Designing an antibody Fv against ubiquitin-related modifier 1

The target is ubiquitin-related modifier 1 from Kluyveromyces lactis: MVRVIIEFLGGLDVIVKKQRQYKVDVQLDGKDEINVGDLIQWIVDNLIEHEGDVNVFLENDSIRPGILTLINDTDWELEGEKEYVLEDGDVVSFTSTLHGG

The starting Fv is: VH: QVELVQSGAEVKKPGESLKISCKGSGYTFTLSAVGWVRQAPGKGLEWMGIIMLHDGVIRYSPSFQGQVTISADKSISTAYLQWSSLKASDTAMYYCATSTITEEGIYYWGQGTLVTVSS VL: DIALTQPASVSGSPGQSITISCTGTSSDILSYDLVSWYQQHPGKAPKLMIYDGSNRPSGVSNRFSGSKSGNTASLTISGLQAEDEADYYCSSLVLSVEISVFGGGTKLTVL

Co-folded model of the target and the binder:
């Protein structure tokens, strides 16, 4: 289990009940470590309300191109992207740069 | 303060190439997106496409896919709109616009670049 | 088919209220409430009046308000003034395909 803060910016909150910030405990069976890839799937399974909205967030089982992903205000590309192992208190933000970025 | 400054007006002949520019200042250019909008004389606004600067992703309106090229040079905070072969129907005002991560939904507009294509 | 439809023109007298409509060609174009309204005077760049359906940028008069019901967004201008005479465009960001679209524009005449 890891306690993280998730942010949906640049209009992305519309696919997650118009809530811009989530403070959540993420737990996956059989996993002692939770990485950002696991978090992305958790978001799809738990926060995106309508199946038709998943394609706003994902493309080819990864974050849709054009979405800026930050881990603790640092571009996730510098932190290992999906392989970054989350720690308690981490802030992961997703921003659609088409609207607000 | 956010500012977009576009290159000057152009008078061209059909078949010539053209690249116009849009230079941004007063914000973090690489965390922004730059869109392009066309307005033919006496006509409405038409969204052409956008470049998302953090990863270089480009999206075109279906009406403009294959008609123009959008690009950017991050080192000088400049976006470009480019034609390989101009047509008389490309005569229009061209605006760039940008939105920043701190002011979501608010677009700042350049002053426009008038392109005239006539023989 | 992704399009926004506006009336070609509307008119009103000084002091009246008018509403400009913007209807999507399908119900999912406006589903995310990401509608903006722009005012354009002749020879000028467009000016943002409303964003995200109903928000006014700083410096925009509260005479301008935006709303949405179903597949139609509306711009309402109360207390019409001569300087409100301009072209008005709606636009929407269509997140599912990552494009924007403008409506055809509405010419507002103040009589």
């Amino acid at each position: 289990m890891v306690r993280v803060i998730i942010e949906f910016l640049g209009g992305l909150d519309v696919i997650v009940k118009k809530q811009r910030q989530y403070k959540v405990d993420v737990q996956l069976d059989g996993k002692d470590e939770i990485n950002v890839g696991d978090l992305i799937q958790w978001i799809v399974d738990n926060l995106i309300e309508h199946e038709g909205d998943v394609n706003v967030f994902l493309e080819n089982d990864s974050i849709r191109p054009g979405i800026l992903t930050l881990i603790n205000d640092t571009d996730w590309e510098l932190e290992g992207e999906k392989e970054y192992v989350l720690e308690d208190g981490d802030v992961v933000s997703f921003t659609s740069t088409l609207h607000g970025g | 303060q956010v500012e977009l400054v576009q290159s000057g007006a152009e008078v061209k002949k059909p078949g010539e190439s053209l690249k116009i520019s849009c230079k941004g200042s007063g914000y973090t250019f690489t965390l922004s997106a730059v869109g392009w909008v066309r307005q033919a004389p006496g006509k409405g606004l038409e969204w052409m496409g956008i470049i998302m600067l953090h990863d270089g992703v480009i999206r075109y309106s279906p009406s403009f896919q294959g008609q123009v090229t959008i690009s950017a040079d991050k080192s000088i905070s400049t976006a470009y709109l480019q034609w390989s072969s101009l047509k008389a129907s490309d005569t229009a005002m061209y605006y760039c616009a940008t939105s920043t991560i701190t002011e979501e939904g608010i677009y700042y507009w350049g002053q426009g670049t008038l392109v005239t294509v006539s023989s | 088919d992704i399009a926004l439809t506006q009336p070609a023109s509307v008119s009103g007298s000084p002091g009246q209220s008018i509403t400009i409509s913007c209807t999507g060609t399908s119900s999912d174009i406006l589903s995310y409430d990401l509608v903006s309204w722009y005012q354009q005077h002749p020879g000028k760049a467009p000016k943002l009046m409303i964003y995200d359906g109903s928000n006014r940028p700083s410096g925009v008069s509260n005479r301008f308000s935006g709303s949405k019901s179903g597949n139609t967004a509306s711009l309402t201008i109360s207390g019409l003034q001569a300087e409100d005479e301009a072209d008005y465009y709606c636009s929407s960001l269509v997140l599912s395909v990552e494009i924007s679209v403008f409506g055809g524009g509405t010419k507002l005449t103040v009589l």

The site combines a hydrophobic strand surface around target Leu68 and Leu70, the loop from Arg64 to Gly66, a helical patch around Val14 and Val56, and the tail from Thr97 to Gly101. Numbering is sequential along each chain, not by an antibody scheme. All structures and outcomes here are computed predictions, not measurements. Each mutant is built on and compared with the best design so far, called the reference.

1. Predicted binding under heavy-chain Y107V is greatly improved. This CDR-H3 position only grazes target His99 before and after, but heavy-chain Gly35 gains a backbone hydrogen bond to target Gly100, and heavy-chain Ser99 settles against target His99. The smaller side chain may let the tail seat better. This mutant becomes the reference.

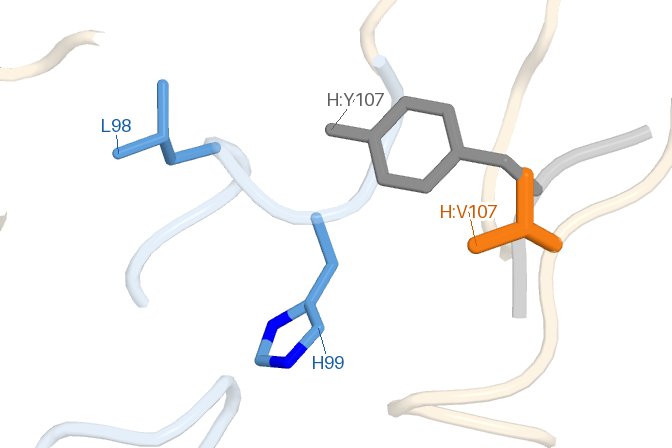
Heavy-chain Y107V beside target Leu98 and His99, with the old side chain gray, the new one orange and target residues blue. The close-ups each come from a single predicted structure, whose polar contacts are dashed; the description keeps to bonds found in a majority of the models.

2. Judged against the reference, the light-chain Y32L mutant's modelled hold is neither firmer nor looser. The CDR-L1 tyrosine lies against target Val14, Ile15 and Asp53 and hydrogen-bonds to the aspartate, whereas leucine makes no lasting contact. Those interactions seem dispensable, or are offset elsewhere. The mutation is not kept.

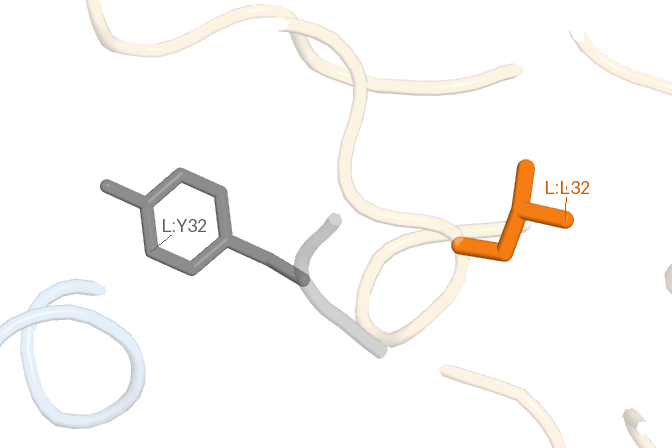
Light-chain Y32L, with the old binder superimposed on the new pose.

3. Introduce light-chain Y32L + V97E and the prediction is a steep decline in binding. The Fv cannot be placed reliably, so there are no new contacts to read. Since Y32L alone is tolerated, suspicion falls on the pairing or on V97E, which replaces a CDR-L3 valine that just brushes target Arg64. The reference stands.

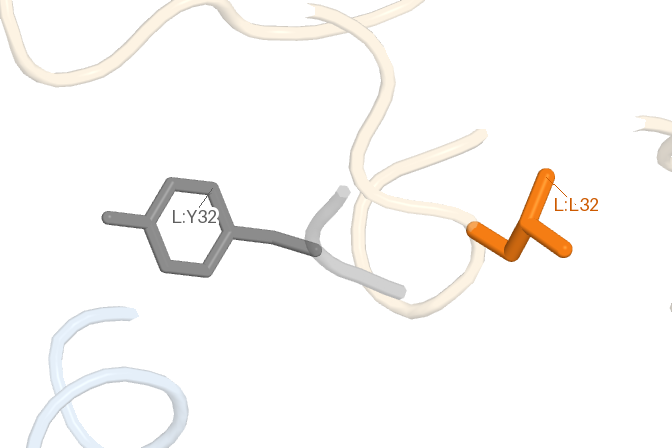
Light-chain Y32L in the double mutant, with the old binder superimposed on the new pose.

4. With heavy-chain L31R + G105N, binding is expected to improve. In CDR-H1, leucine touches only target Leu68; arginine also reaches Leu70, hydrogen-bonds to the Asp73 backbone and forms salt bridges with Asp73 and Asp75. Its hydrocarbon stem and positive tip match a hydrophobic patch edged with acids. In CDR-H3, the new asparagine rests against target Gly10 and His99, where glycine hardly met His99. Neither mutation can be credited alone, and both are carried forward.

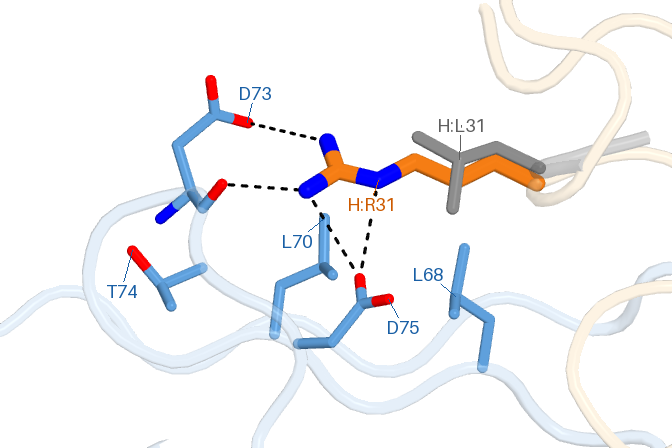
Heavy-chain L31R with target Leu68, Leu70, Asp73, Thr74 and Asp75.

5. The heavy-chain H54E + D55N mutant is predicted to bind far worse. In CDR-H2, histidine lies along target Gly66, Ile67 and Leu68 and hydrogen-bonds to the Ile67 backbone. Glutamate keeps only Leu68 and sits near target Asp75, which loses its salt bridge to heavy-chain Arg31. D55N moves a hydrogen bond from the backbone of target Gly66 to that of Pro65. Charge repulsion and poorer packing may both contribute. Neither mutation is kept.

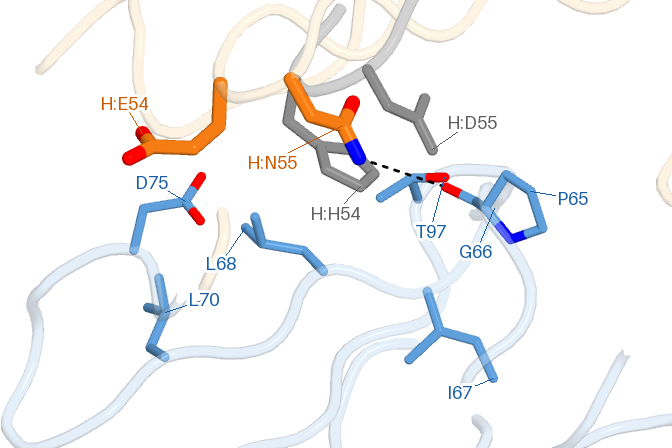
Heavy-chain H54E + D55N with target Pro65 through Leu68, Leu70 and Asp75.

6. Computed binding under heavy-chain H54V + light-chain S96M is severely impaired. Valine touches target Leu68 and Leu70 but gives up the histidine's contacts with Gly66 and Ile67. The CDR-L3 methionine keeps serine's backbone hydrogen bond to target Arg64 and adds packing there and at Asn55 and Val56. However, the pose shifts, and heavy-chain Arg31 leaves target Leu68 and Leu70. Local gains apparently do not repay the wider disruption, and the reference stands.

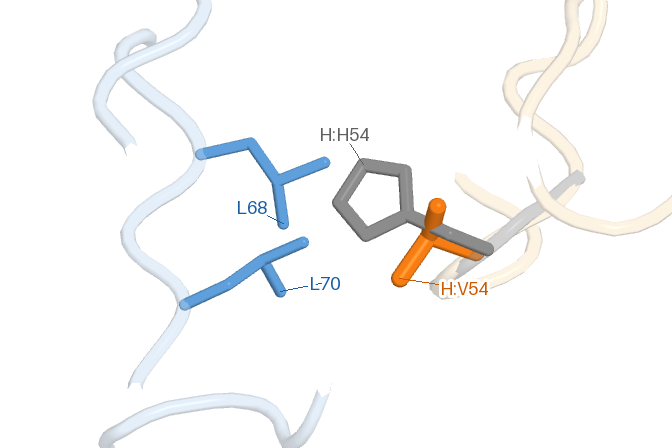
Heavy-chain H54V with target Leu68 and Leu70, the old binder superimposed on the new pose.

7. Against the reference, light-chain V97D leaves the predicted hold about the same. Valine's glancing contact with target Arg64 disappears, and aspartate finds no regular partner. An acid is thus tolerated here, so charge alone is unlikely to explain mutant 3. Valine stays.

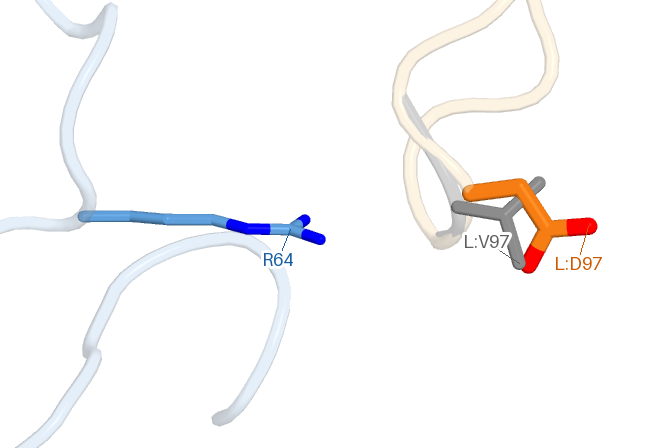
Light-chain V97D with target Arg64.

8. Introduce heavy-chain D55Y + light-chain E98Q and you get no real shift in modelled binding. Tyrosine trades the aspartate's hydrogen bond to the target Gly66 backbone for bonds to Trp76 and Glu77, while heavy-chain His54 moves from target Gly66 and Ile67 toward Asp75 and Glu77. In CDR-L3, glutamine loses the salt bridge to target Arg64 but retains the packing and bonds to the Pro65 backbone. The exchanges may cancel, and neither mutation is kept.

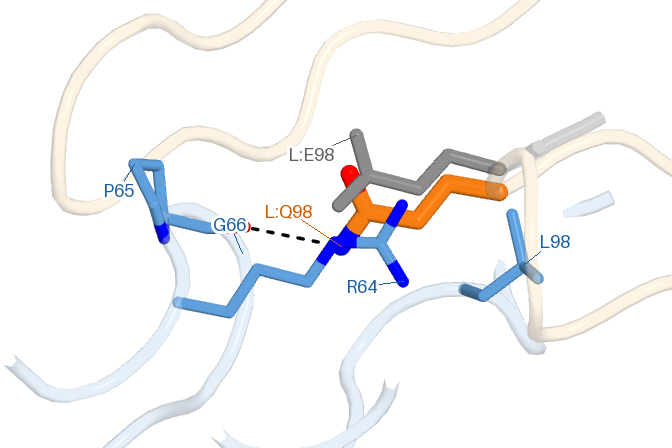
Light-chain E98Q with target Arg64, Pro65, Gly66 and Leu98.

9. If heavy-chain S99H + I101Q is made, binding is expected to suffer. In CDR-H3, the new histidine still touches target His99 but lacks serine's hydrogen bond to its backbone, and heavy-chain Asn105 loses contact with that same residue. Glutamine keeps isoleucine's contact with target Thr95 and adds Leu68. Crowding beside the tail is plausible, though the mutations are not tested separately. Both are dropped.

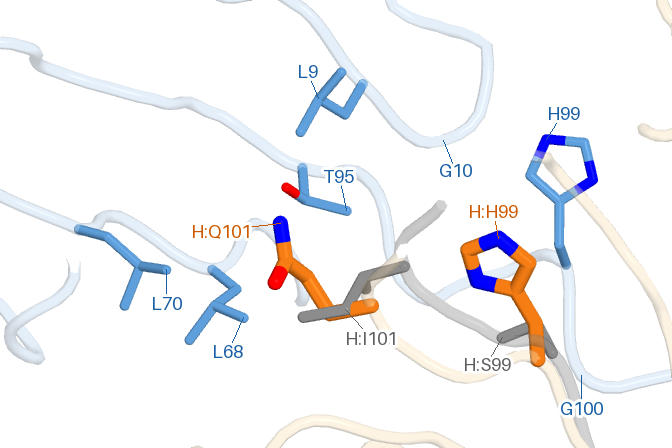
Heavy-chain S99H + I101Q with target Leu68, Thr95, His99, Gly100 and nearby residues.

10. The light-chain S91L mutant is predicted to bind about as well as the reference. This CDR-L3 serine has no persistent target contact in the reference, and leucine only skims target Gly101. The extra hydrophobic surface seems to find little to cover, and serine stays.

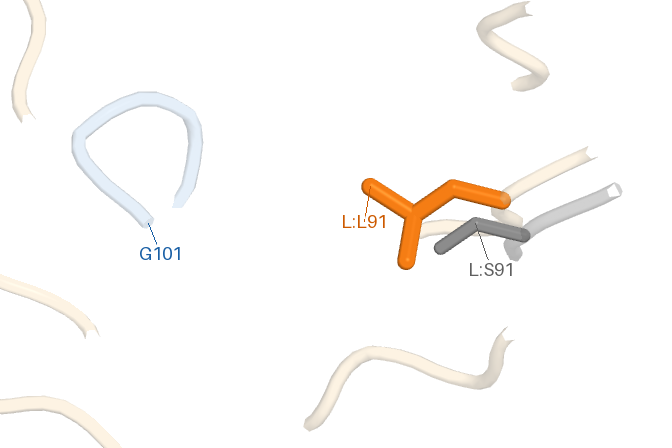
Light-chain S91L with target Gly101.

11. Predicted binding under heavy-chain R31M is preserved. Methionine holds on to target Leu68 but loses Leu70 and the polar links to Asp73 and Asp75, while heavy-chain His54 picks up a hydrogen bond to target Asp75. The arginine's salt bridges therefore look replaceable, a caution against crediting them for mutant 4. The reference retains arginine.

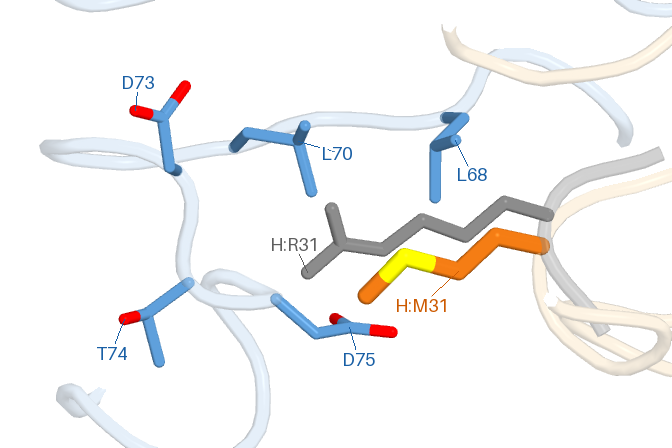
Heavy-chain R31M with target Leu68, Leu70, Asp73, Thr74 and Asp75.

12. Compared with the reference, the light-chain Y32F mutant's computed hold is slightly firmer. Removing the hydroxyl ends the hydrogen bond to target Asp53, and the Ile15 contact lapses, but the ring stays against Val14 and Asp53. A less polar ring may suit this partly hydrophobic patch, though the contacts do not clearly explain the small gain. The mutation is carried forward.

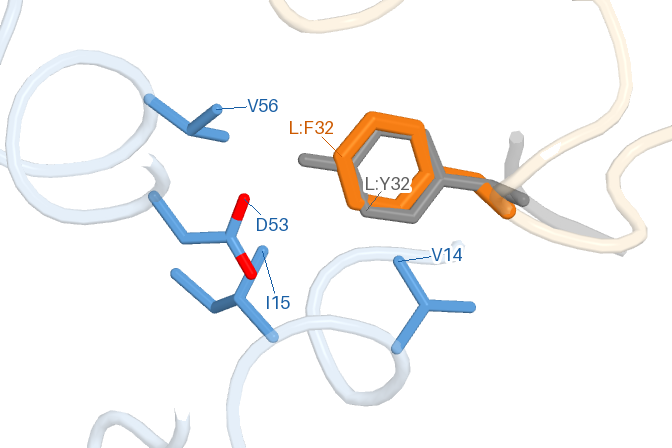
Light-chain Y32F with target Val14, Ile15, Asp53 and Val56.

13. Introduce heavy-chain H54V alone and predicted binding declines. Valine retains target Gly66 and Leu68 but loses both packing and hydrogen bonding at Ile67. Heavy-chain Gly35 and Trp47 also lose their hydrogen bonds to the target's tail. Mutants 8 and 11 shed the Ile67 bond without penalty, so the histidine's overall fit probably matters more than that bond. Histidine stays.

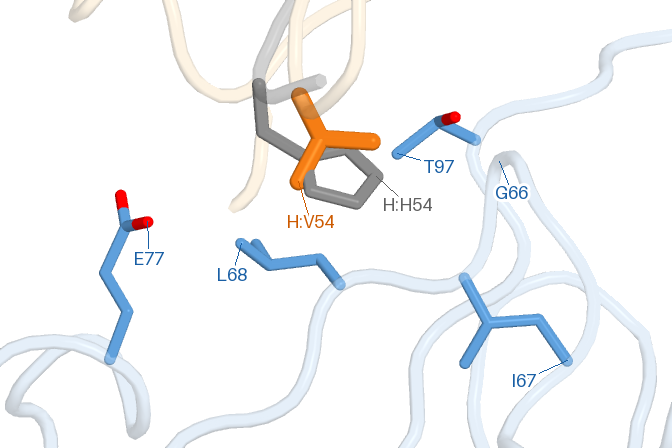
Heavy-chain H54V with target Gly66, Ile67, Leu68, Glu77 and Thr97.

14. With light-chain L95D, binding is expected to be badly compromised. The CDR-L3 leucine rests on target Val56, and its backbone hydrogen-bonds to target Arg64. Aspartate maintains neither interaction, and heavy-chain hydrogen bonds to the tail are lost too. A carboxylate is costly to strip of water, which probably makes it a poor neighbour for Val56. The reference stands.

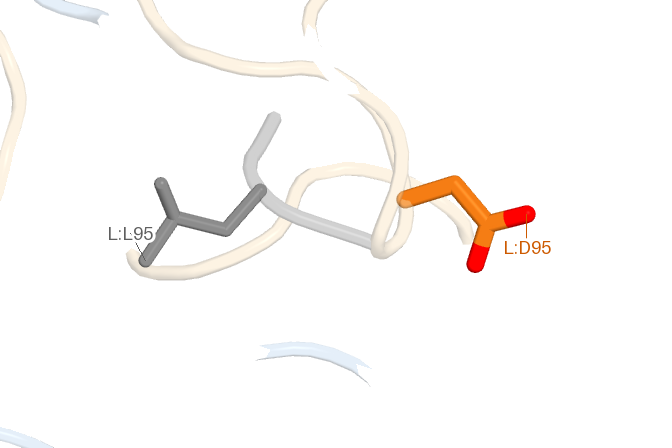
Light-chain L95D, with the old binder superimposed on the new pose.

15. The heavy-chain A33G + M52F mutant is predicted to bind far better. In CDR-H2, phenylalanine keeps methionine's contacts with target Gly66 and Thr97 and adds Pro65 and Leu98, spanning loop and tail. In CDR-H1, alanine's contact with target Thr97 gives way to a hydrogen bond from the glycine backbone to target His99. Losing a methyl group may make room for the ring or the tail, but the contributions cannot be separated. Both mutations are kept.

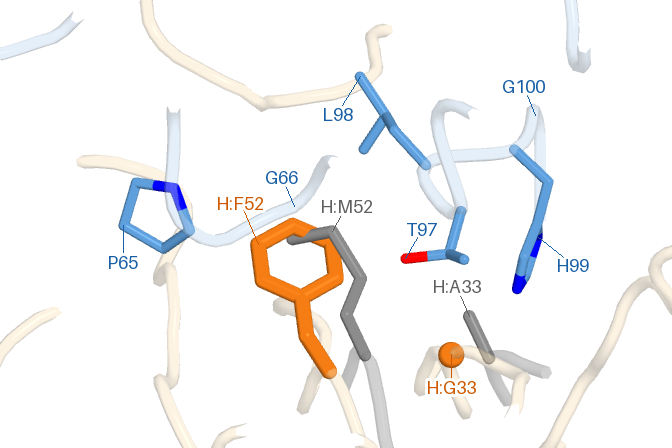
Heavy-chain A33G + M52F with target Pro65, Gly66 and Thr97 through Gly100.

Mutant 15 is the best of the series and is predicted to bind far better than the start. It carries heavy-chain L31R + A33G + M52F + G105N + Y107V and light-chain Y32F: VH: QVELVQSGAEVKKPGESLKISCKGSGYTFTRSGVGWVRQAPGKGLEWMGIIFLHDGVIRYSPSFQGQVTISADKSISTAYLQWSSLKASDTAMYYCATSTITEENIVYWGQGTLVTVSS VL: DIALTQPASVSGSPGQSITISCTGTSSDILSFDLVSWYQQHPGKAPKLMIYDGSNRPSGVSNRFSGSKSGNTASLTISGLQAEDEADYYCSSLVLSVEISVFGGGTKLTVL

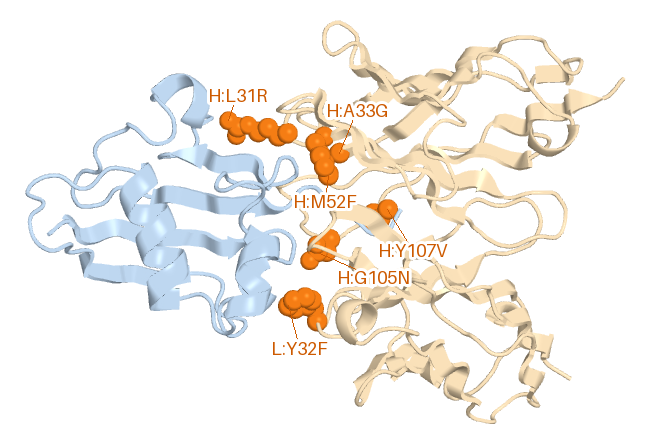
The final complex, with the target pale blue, the binder pale orange and side chains that differ from the start as orange spheres.

The predictions favor a binder that accommodates the target's tail, from Thr97 to Gly101. Both large gains come with new backbone hydrogen bonds to it. On the heavy chain, the favored arrangement is a compact Val107, Gly33 paired with an aromatic Phe52, and a small Ser99. Framework residues help hold the tip, with heavy-chain Trp47 and light-chain Tyr38 bonding to its backbone.

Around the tail, the models favor heavy-chain His54 along target Gly66 to Leu68, and hydrophobic light-chain Leu95 against target Val56. Heavy-chain position 31 accepts a long side chain, arginine or methionine, on target Leu68 when heavy-chain Asn105 is present. Phenylalanine has a slight edge at light-chain position 32. Heavy-chain Glu104 and light-chain Asp33 form salt bridges with target Arg20 and Lys18 respectively, though their importance is untested.

The predictions argue against valine at heavy-chain position 54 and aspartate at light-chain position 95, as well as the pairs heavy-chain H54E + D55N, heavy-chain S99H + I101Q and light-chain Y32L + V97E. Overall, they favor a close fit around the tail and intact packing beside it more consistently than added salt bridges.